The target was an NADPH-dependent oxidoreductase from Paenibacillaceae.

Target sequence: MKIVIIAGSNSKEATSTVLAKALEAQMNTLFVEVKLFNLYETQLPFYSPDDIFNRHAGVRELQRLLMEADGIILTTPEYHGGMSGVLKNALDHLGQMHFSGKPVLSVSSAGGAVGVSSLQQMQATIRNLHGINSPEWISIGGSQRTIYESEAAEGTIVLDYRAKEALSIFMELVKKVSGKEEVETS

Starting minibinder sequence: GEEGEEGEEDEEDNEELKRNVRRLMDKVEEIIDEILEDGGYDKEELEERFEEIIDEFQELVESFARRGRLRLARLLRYFKEYVQRLLRALRRRQ

Predicted starting complex, target first:
């Protein structure tokens, strides 16, 4: 089982990146093969349909990881009621060949009251890519952000109970779809 | 599921798909690298190699469809269509 996390912020100390690292750490304790792709550290060129042969190394690595992934986690801050521009740009480099039939867990952090707008937008995009939206998402906002904004240096950030439940549901879905494709002979 | 036999056949088919996709997409990457190399390339040779890859994807689509694995066949069609777009782009490049 291979999981890819795309950390969808271009801010150095984004709460959504801290969440991505916490999710990675939790899955490592479960001996799941996980790779975190950090869009702050690997900046991608703007997508253009005219550049079909332009093979930026970061784009190639992202596409390779997603082709091999059994499940995908997307984290983003909420900007103007939507996902970050850098996350949307990363998704524009991807297609149905990377997402089709794969569970996707959406994760958002917001500054104020917990907003669902970015999560709904992400799920619409995932559906268009033929991904399978996980039944539960992770939404962190308001005072919860203080818990995650402190140190990530130890790699010991602990997910709260609700985030662990959402992750567990996602992992069960990945197990079900990655090993149980439909067998129809007629 | 508690019955592992159906799950094992699905898992074997998934592994076959992954192995073939990796193999064919590695060939695609080689062609793209050649297109981007300084010093030029043989356009007709690369077109033929894309055509072979498209044919191999089509054979896989048909194989999984015959097994009733319609979701896997659909995924393989997306890969075939991507390579078809690459071939069209190569034809227009010069």
């Amino acid at each position: 089982m291979k999981i890819v996390i795309i950390a969808g912020s271009n801010s150095k100390e984004a709460t959504s990146t801290v969440l991505a690292k916490a999710l990675e750490a939790q899955m490592n304790t479960l001996f799941v093969e996980v790779k975190l792709f950090n869009l702050y550290e690997t900046q991608l060129p703007f997508y253009s349909p005219d550049d079909i042969f332009n093979r930026h190394a970061g784009v190639r690595e992202l596409q390779r990881l997603l082709m091999e992934a059994d499940g995908i986690i997307l984290t983003t801050p909420e900007y103007h009621g939507g996902m970050s521009g850098v996350l949307k740009n990363a998704l524009d480099h991807l297609g149905q060949m990377h997402f089709s039939g794969k569970p996707v867990l959406s994760v958002s952090s917001a500054g104020g009251a917990v907003g669902v707008s970015s999560l709904q937008q992400m799920q619409a995009t995932i559906r268009n890519l033929h991904g399978i939206n996980s039944p539960e998402w992770i939404s962190i906002g308001g005072s919860q952000r203080t818990i995650y904004e402190s140190e990530a240096a130890e790699g010991t950030i602990v997910l709260d109970y609700r985030a662990k439940e959402a992750l567990s549901i996602f992992m069960e879905l990945v197990k079900k779809v990655s090993g149980k494709e439909e067998v129809e002979t007629s | 599921g508690e019955e592992g036999e159906e799950g094992e056949e699905d898992e074997e088919d998934n592994e076959e798909l992954k192995r073939n996709v990796r193999r064919l997409m590695d060939k695609v990457e080689e062609i793209i690298d050649e297109i981007l190399e300084d010093g030029g390339y043989d356009k007709e040779e690369l077109e033929e190699r894309f055509e072979e890859i498209i044919d191999e994807f089509q054979e896989l689509v048909e194989s999984f469809a015959r097994r009733g694995r319609l979701r896997l066949a659909r995924l393989l069609r997306y890969f075939k269509e991507y390579v078809q777009r690459l071939l069209r782009a190569l034809r227009r490049r010069q």

All structures were computed, and the effects of mutations were inferred from those predictions rather than measured.

The N14→F, Y78→T mutant was predicted to bind far more weakly than the starting design, which remained the reference. On binder helix 3, Y78 had lain against target Q96, M97, S100 and H130, hydrogen-bonding to the histidine; the small threonine kept only Q96. On helix 1, F14 lost the asparagine's hydrogen bond to the target's S178 backbone. The binder also shifted, and either mutation could have been responsible.

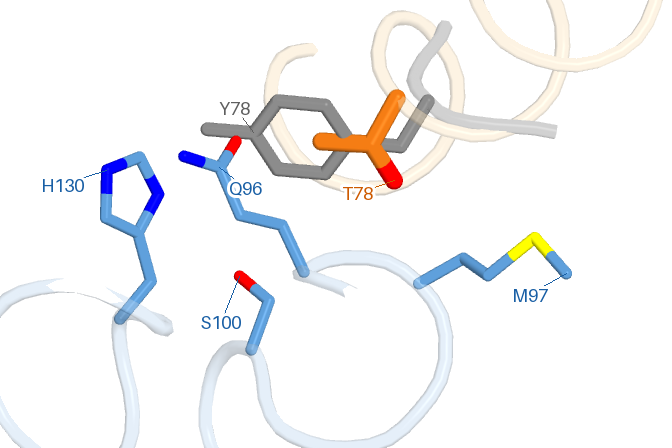
Y78→T, with the old side chain in gray, the new one in orange and target Q96, M97, S100 and H130 in blue. Throughout, dashed lines are the polar contacts of just the one model drawn; the text follows the consensus of the predictions, so the two can differ.

With G7→S, Y82→I and R85→P, the binder's engagement was expected to be severely impaired. Binder Y82 had rested on target M97, while G7 and R85 only grazed the target. The mutant could not be placed reliably, so its contacts were unknown. Proline may have disrupted helix 3.

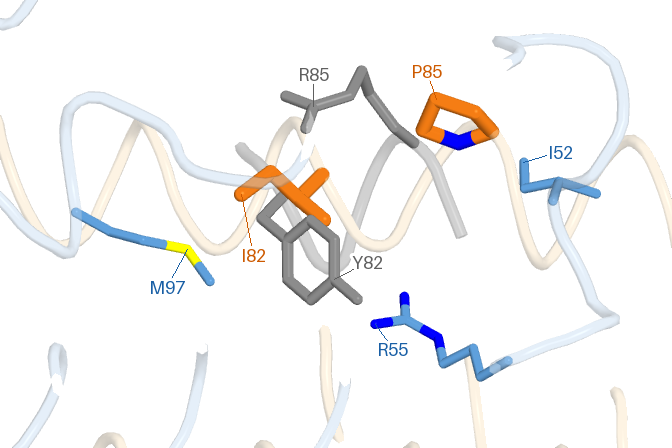
Y82→I and R85→P, with target I52, R55 and M97.

What D10→R, E11→A and E15→D did to predicted binding was improve it, and this mutant became the reference. Early in helix 1, R10 settled against target G179, which the aspartate had only brushed. A11 stayed marginal and D15 had no lasting contact. Elsewhere, binder K18 gained a hydrogen bond to the target's E68 backbone, and binder A89 reached target I52. A longer side chain at position 10 may have helped.

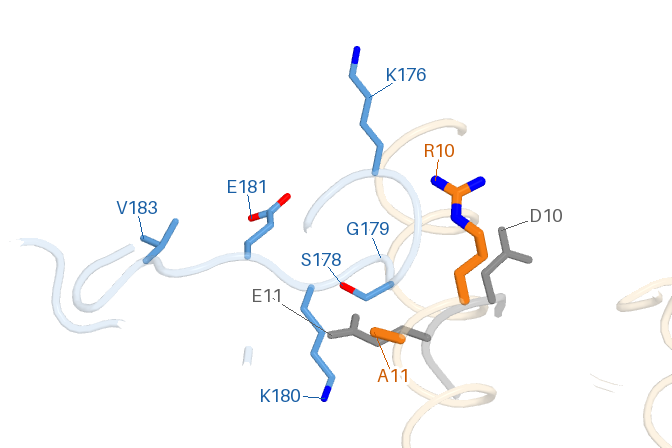
D10→R and E11→A, with target K176, S178, G179 and K180.

Swapped into the reference, R10→D, E29→D and L86→F impaired modelled binding. D10 gave up the contact with target G179. Binder E29 had formed salt bridges with target R55, R60 and R64, but the shorter aspartate reached only R55. F86 covered target I52 and F53 as leucine had, while I52 traded binder A89 for R85. Lost reach along helix 1 was a plausible cause.

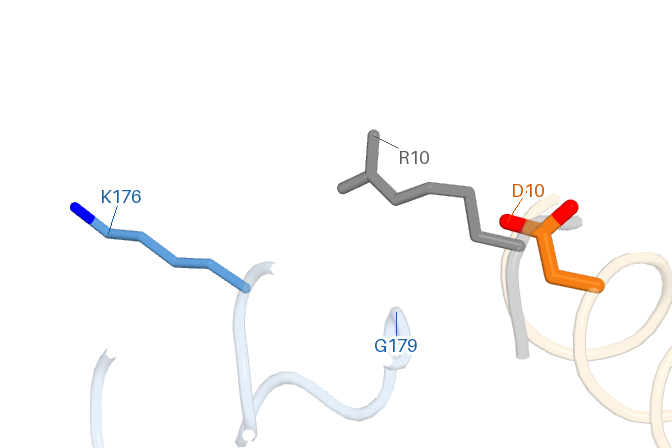
R10→D, with target K176 and G179.

The G7→Q, R74→T, L90→M mutant was predicted to bind on par with the reference and was not kept. Before and after, these positions only skimmed the target, near G179, S100 and F53 respectively, with Q7 also brushing target E181. Such peripheral sites presumably contributed little.

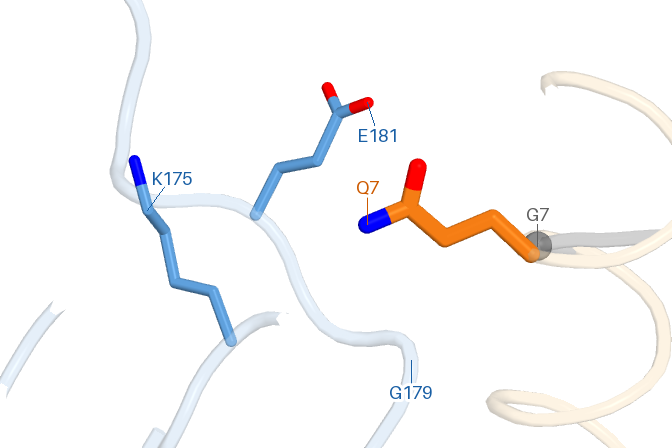
G7→Q, with target K175, G179 and E181.

Once the binder took on K18→V and R93→M, its computed engagement was weakened. K18 had made a salt bridge with target D70 and a hydrogen bond to the backbone of target E68; the short, nonpolar valine could make neither. M93, in the binder's terminal loop, gained packing against target F53, apparently too little to compensate.

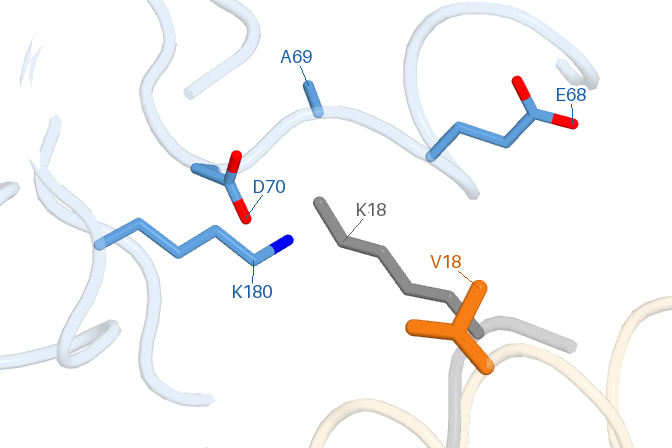
K18→V, with target E68, A69, D70 and K180.

The predicted effect of R71→K and L86→R was to reduce binding sharply. Binder L86 had nestled against target I52 and F53, whereas R71 only grazed target G101 and V177. No dependable arrangement emerged for the mutant, but placing a charge against that hydrophobic pair seemed the likelier cause.

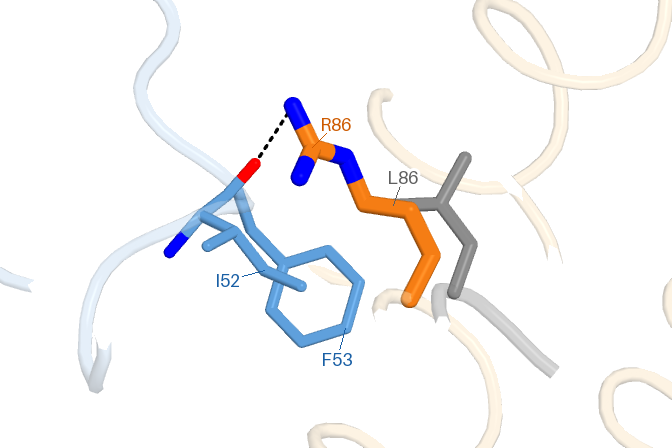
L86→R, with target I52 and F53.

Introduced into the reference, D33→L and R85→L greatly impaired modelled binding. Binder position 33 had no stable contact in either form, and position 85 stayed at the fringe of target I52. Binder A89 lost its packing against I52, but the contacts did not explain so large a drop.

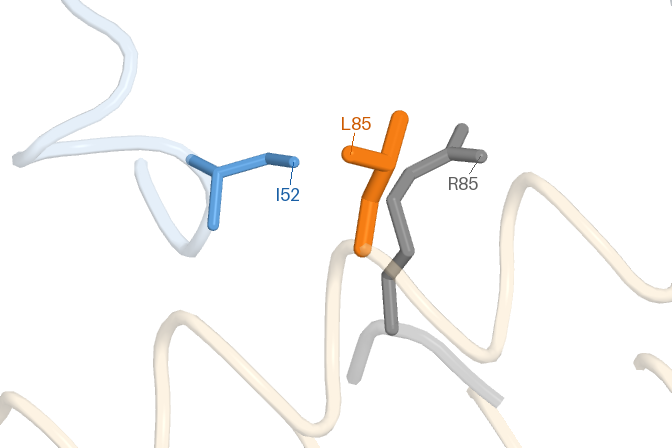
R85→L, with target I52.

The A11→N, L90→Y mutant was expected to bind more weakly than the reference. Binder position 11 exchanged a glancing contact with target G179 for one with S178, and Y90, like the leucine, hardly met target F53. These small differences left the result unexplained.

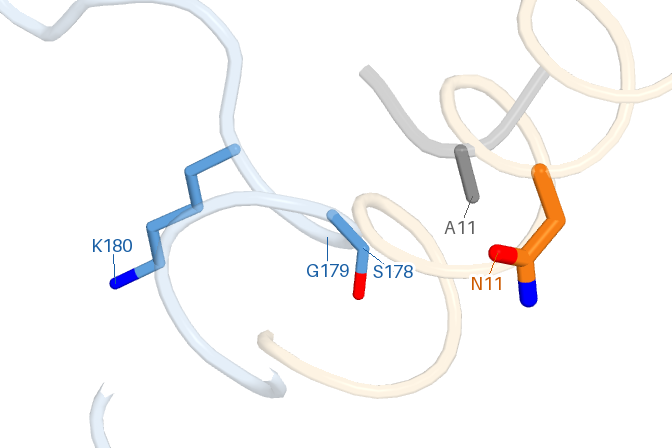
A11→N, with target S178, G179 and K180.

With D26→E and R85→F, engagement was predicted to suffer. On helix 1, E26 lost the aspartate's salt bridge to target R64 despite carrying the same charge. F85 leaned on target I52, but binder A89 lost its hold there, so the ring may merely have replaced existing packing.

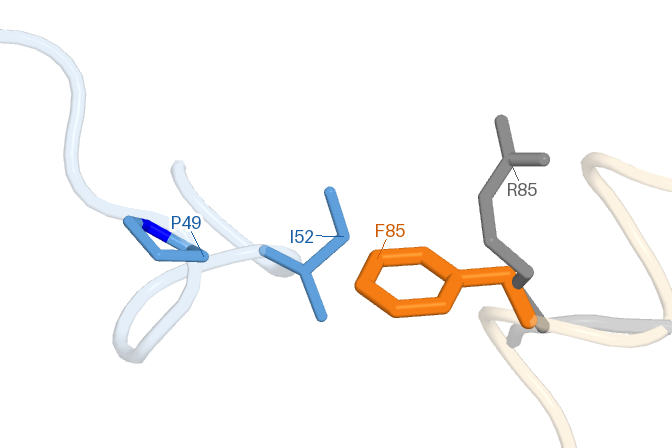
R85→F, with target P49 and I52.

What R10→L, R22→Y and I35→V did to computed binding was essentially nothing, and the reference stood. L10 lay against target G179 as arginine had, suggesting that this contact needed no charge. Y22 gave up a salt bridge to target E68, but escaped the like charge of target K2 and packed against M67 and E68. The smaller V35 no longer reached target F53. Gains and losses may have cancelled.

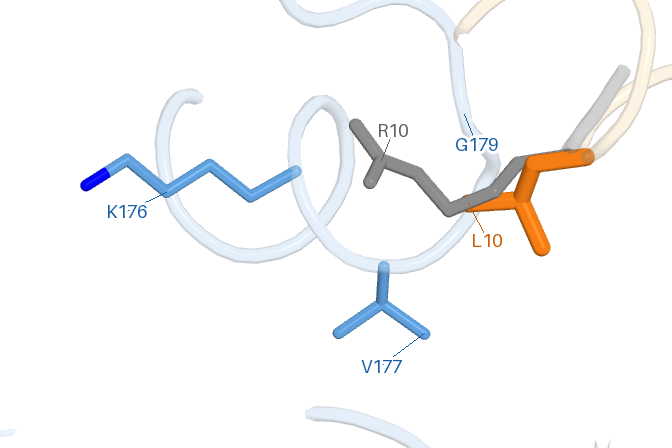
R10→L, with target K176, V177 and G179.

Swapped into the reference, L36→M, L75→N and Y78→F boosted predicted binding, and all were carried forward. M36 kept the leucine's contacts with target F53 and R55, while position 75 moved from target M97 to the polar S100. F78 lost the hydrogen bond to target H130 but lay against Q96, M97, S100 and H130. Set beside the earlier threonine, this suggested that the ring mattered more than the hydroxyl.

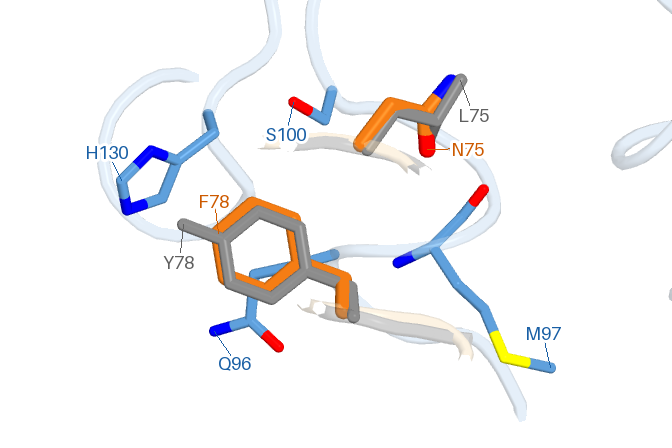
Y78→F and L75→N, with target Q96, M97, S100 and H130.

The E37→D, Y82→H mutant was predicted to bind more strongly and became the reference. In the loop after binder helix 1, D37 formed a salt bridge with target R55 that the glutamate had not made. H82 kept a ring against target M97. Nearby, binder E29 went from a salt bridge with target R60 to packing against it; binder R10 and K18 gained packing, while N75 lost it. The new charge pair may have helped, though neither mutation was tested alone.

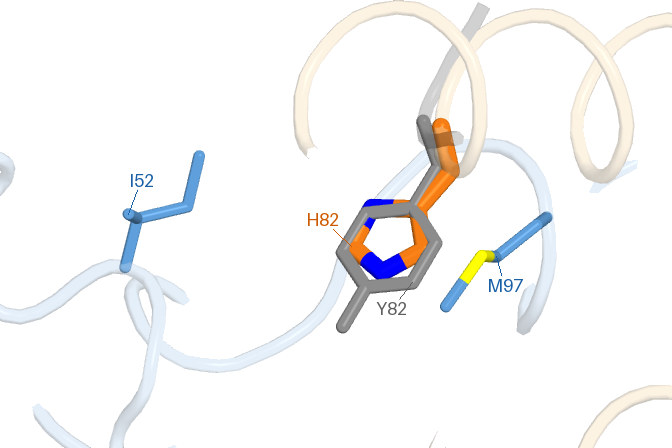
Y82→H, with target I52 and M97.

When the binder took on A11→E, E29→M and I35→V, its modelled engagement was preserved, and the reference was retained. E11 remained peripheral, and V35 drew back from target F53. M29 lost the salt bridge to target R64 but still lay along R60. Given the earlier aspartate, length may have counted for more than charge at position 29.

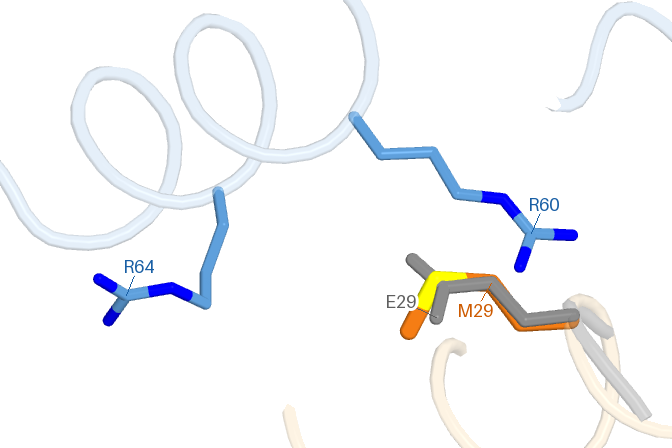
E29→M, with target R60 and R64.

The computed effect of V21→S and R71→I was to improve binding, and both were kept. S21 only grazed target M67, as valine had, and I71 stayed at the margin near target G101. The gains lay elsewhere: binder A11 packed against target G179 and formed a backbone-to-backbone hydrogen bond with S178, and binder K18 bonded to the backbone of target A69. The benefit may therefore have been indirect.

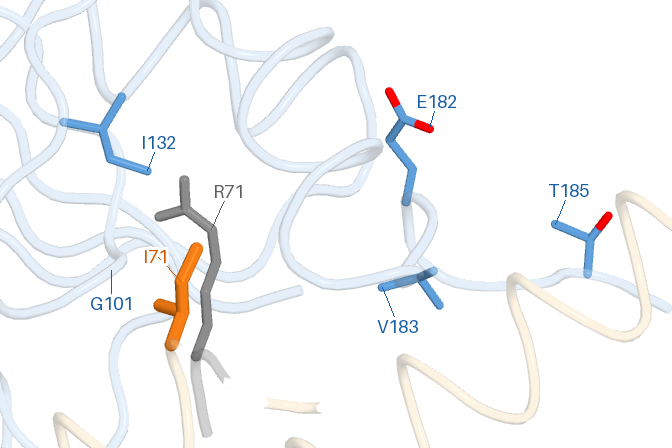
R71→I, with target G101, I132, E182, V183 and T185.

Placed in the reference, A11→H, D15→Y and F79→W did not appreciably alter predicted binding and were not adopted. H11 rested on target K180 but lost the backbone bond to S178, and Y15 lost the salt bridge that D15 by then made with K180. W79 kept target M67 and M97 and added H98, while binder N75 gained a hydrogen bond to the M97 backbone. Gains on helix 3 perhaps offset losses on helix 1.

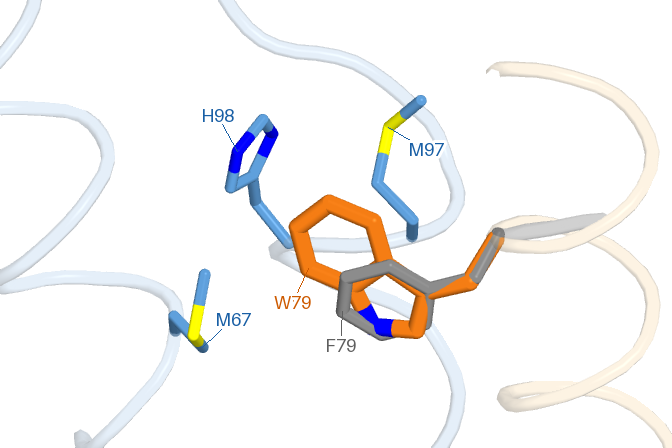
F79→W, with target M67, M97 and H98.

The best design carried D10→R, E11→A, E15→D, V21→S, L36→M, E37→D, R71→I, L75→N, Y78→F and Y82→H, and was predicted to bind far better than the start, with a confidently modelled interface.

Final sequence: GEEGEEGEERAEDNDELKRNSRRLMDKVEEIIDEIMDDGGYDKEELEERFEEIIDEFQELVESFARRGRLILARNLRFFKEHVQRLLRALRRRQ

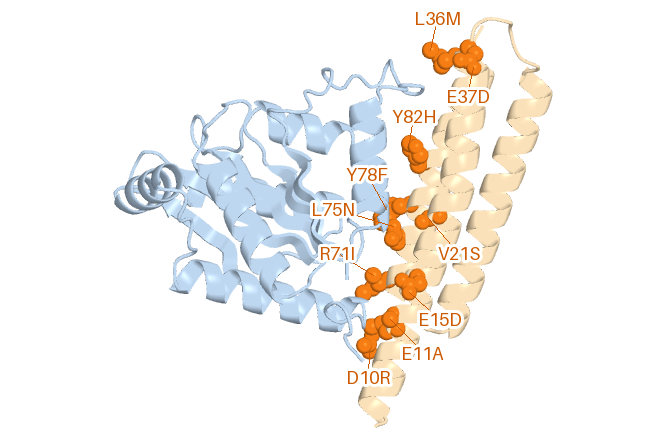
The final complex, with the target in pale blue, the binder in pale orange and side chains that differ from the start as orange spheres.

Overall, the predictions favored a binder whose helices 1 and 3 covered the target's hydrophobic patches. Nonpolar side chains at binder positions 32, 35, 36, 86 and 89 surrounded target F53, with the last two also meeting I52. Binder M25 and rings at 78, 79 and 82 covered the area around target M67 and M97. Complementary charges flanked this packing: binder K18 and R22 faced target D70 and E68, and acids at 29, 33 and 37 faced target R55, R60 and R64, although large uncharged residues were tolerated at 22 and 29. A long side chain at binder position 10 appeared to suit target G179.

The predictions disfavored mutants with a charge at 86, no ring at 78 or 82, a short side chain at 18 or 29, leucine at 33, or proline or a hydrophobic residue in place of R85. Because every mutant combined mutations, each of these single-position preferences remained an inference.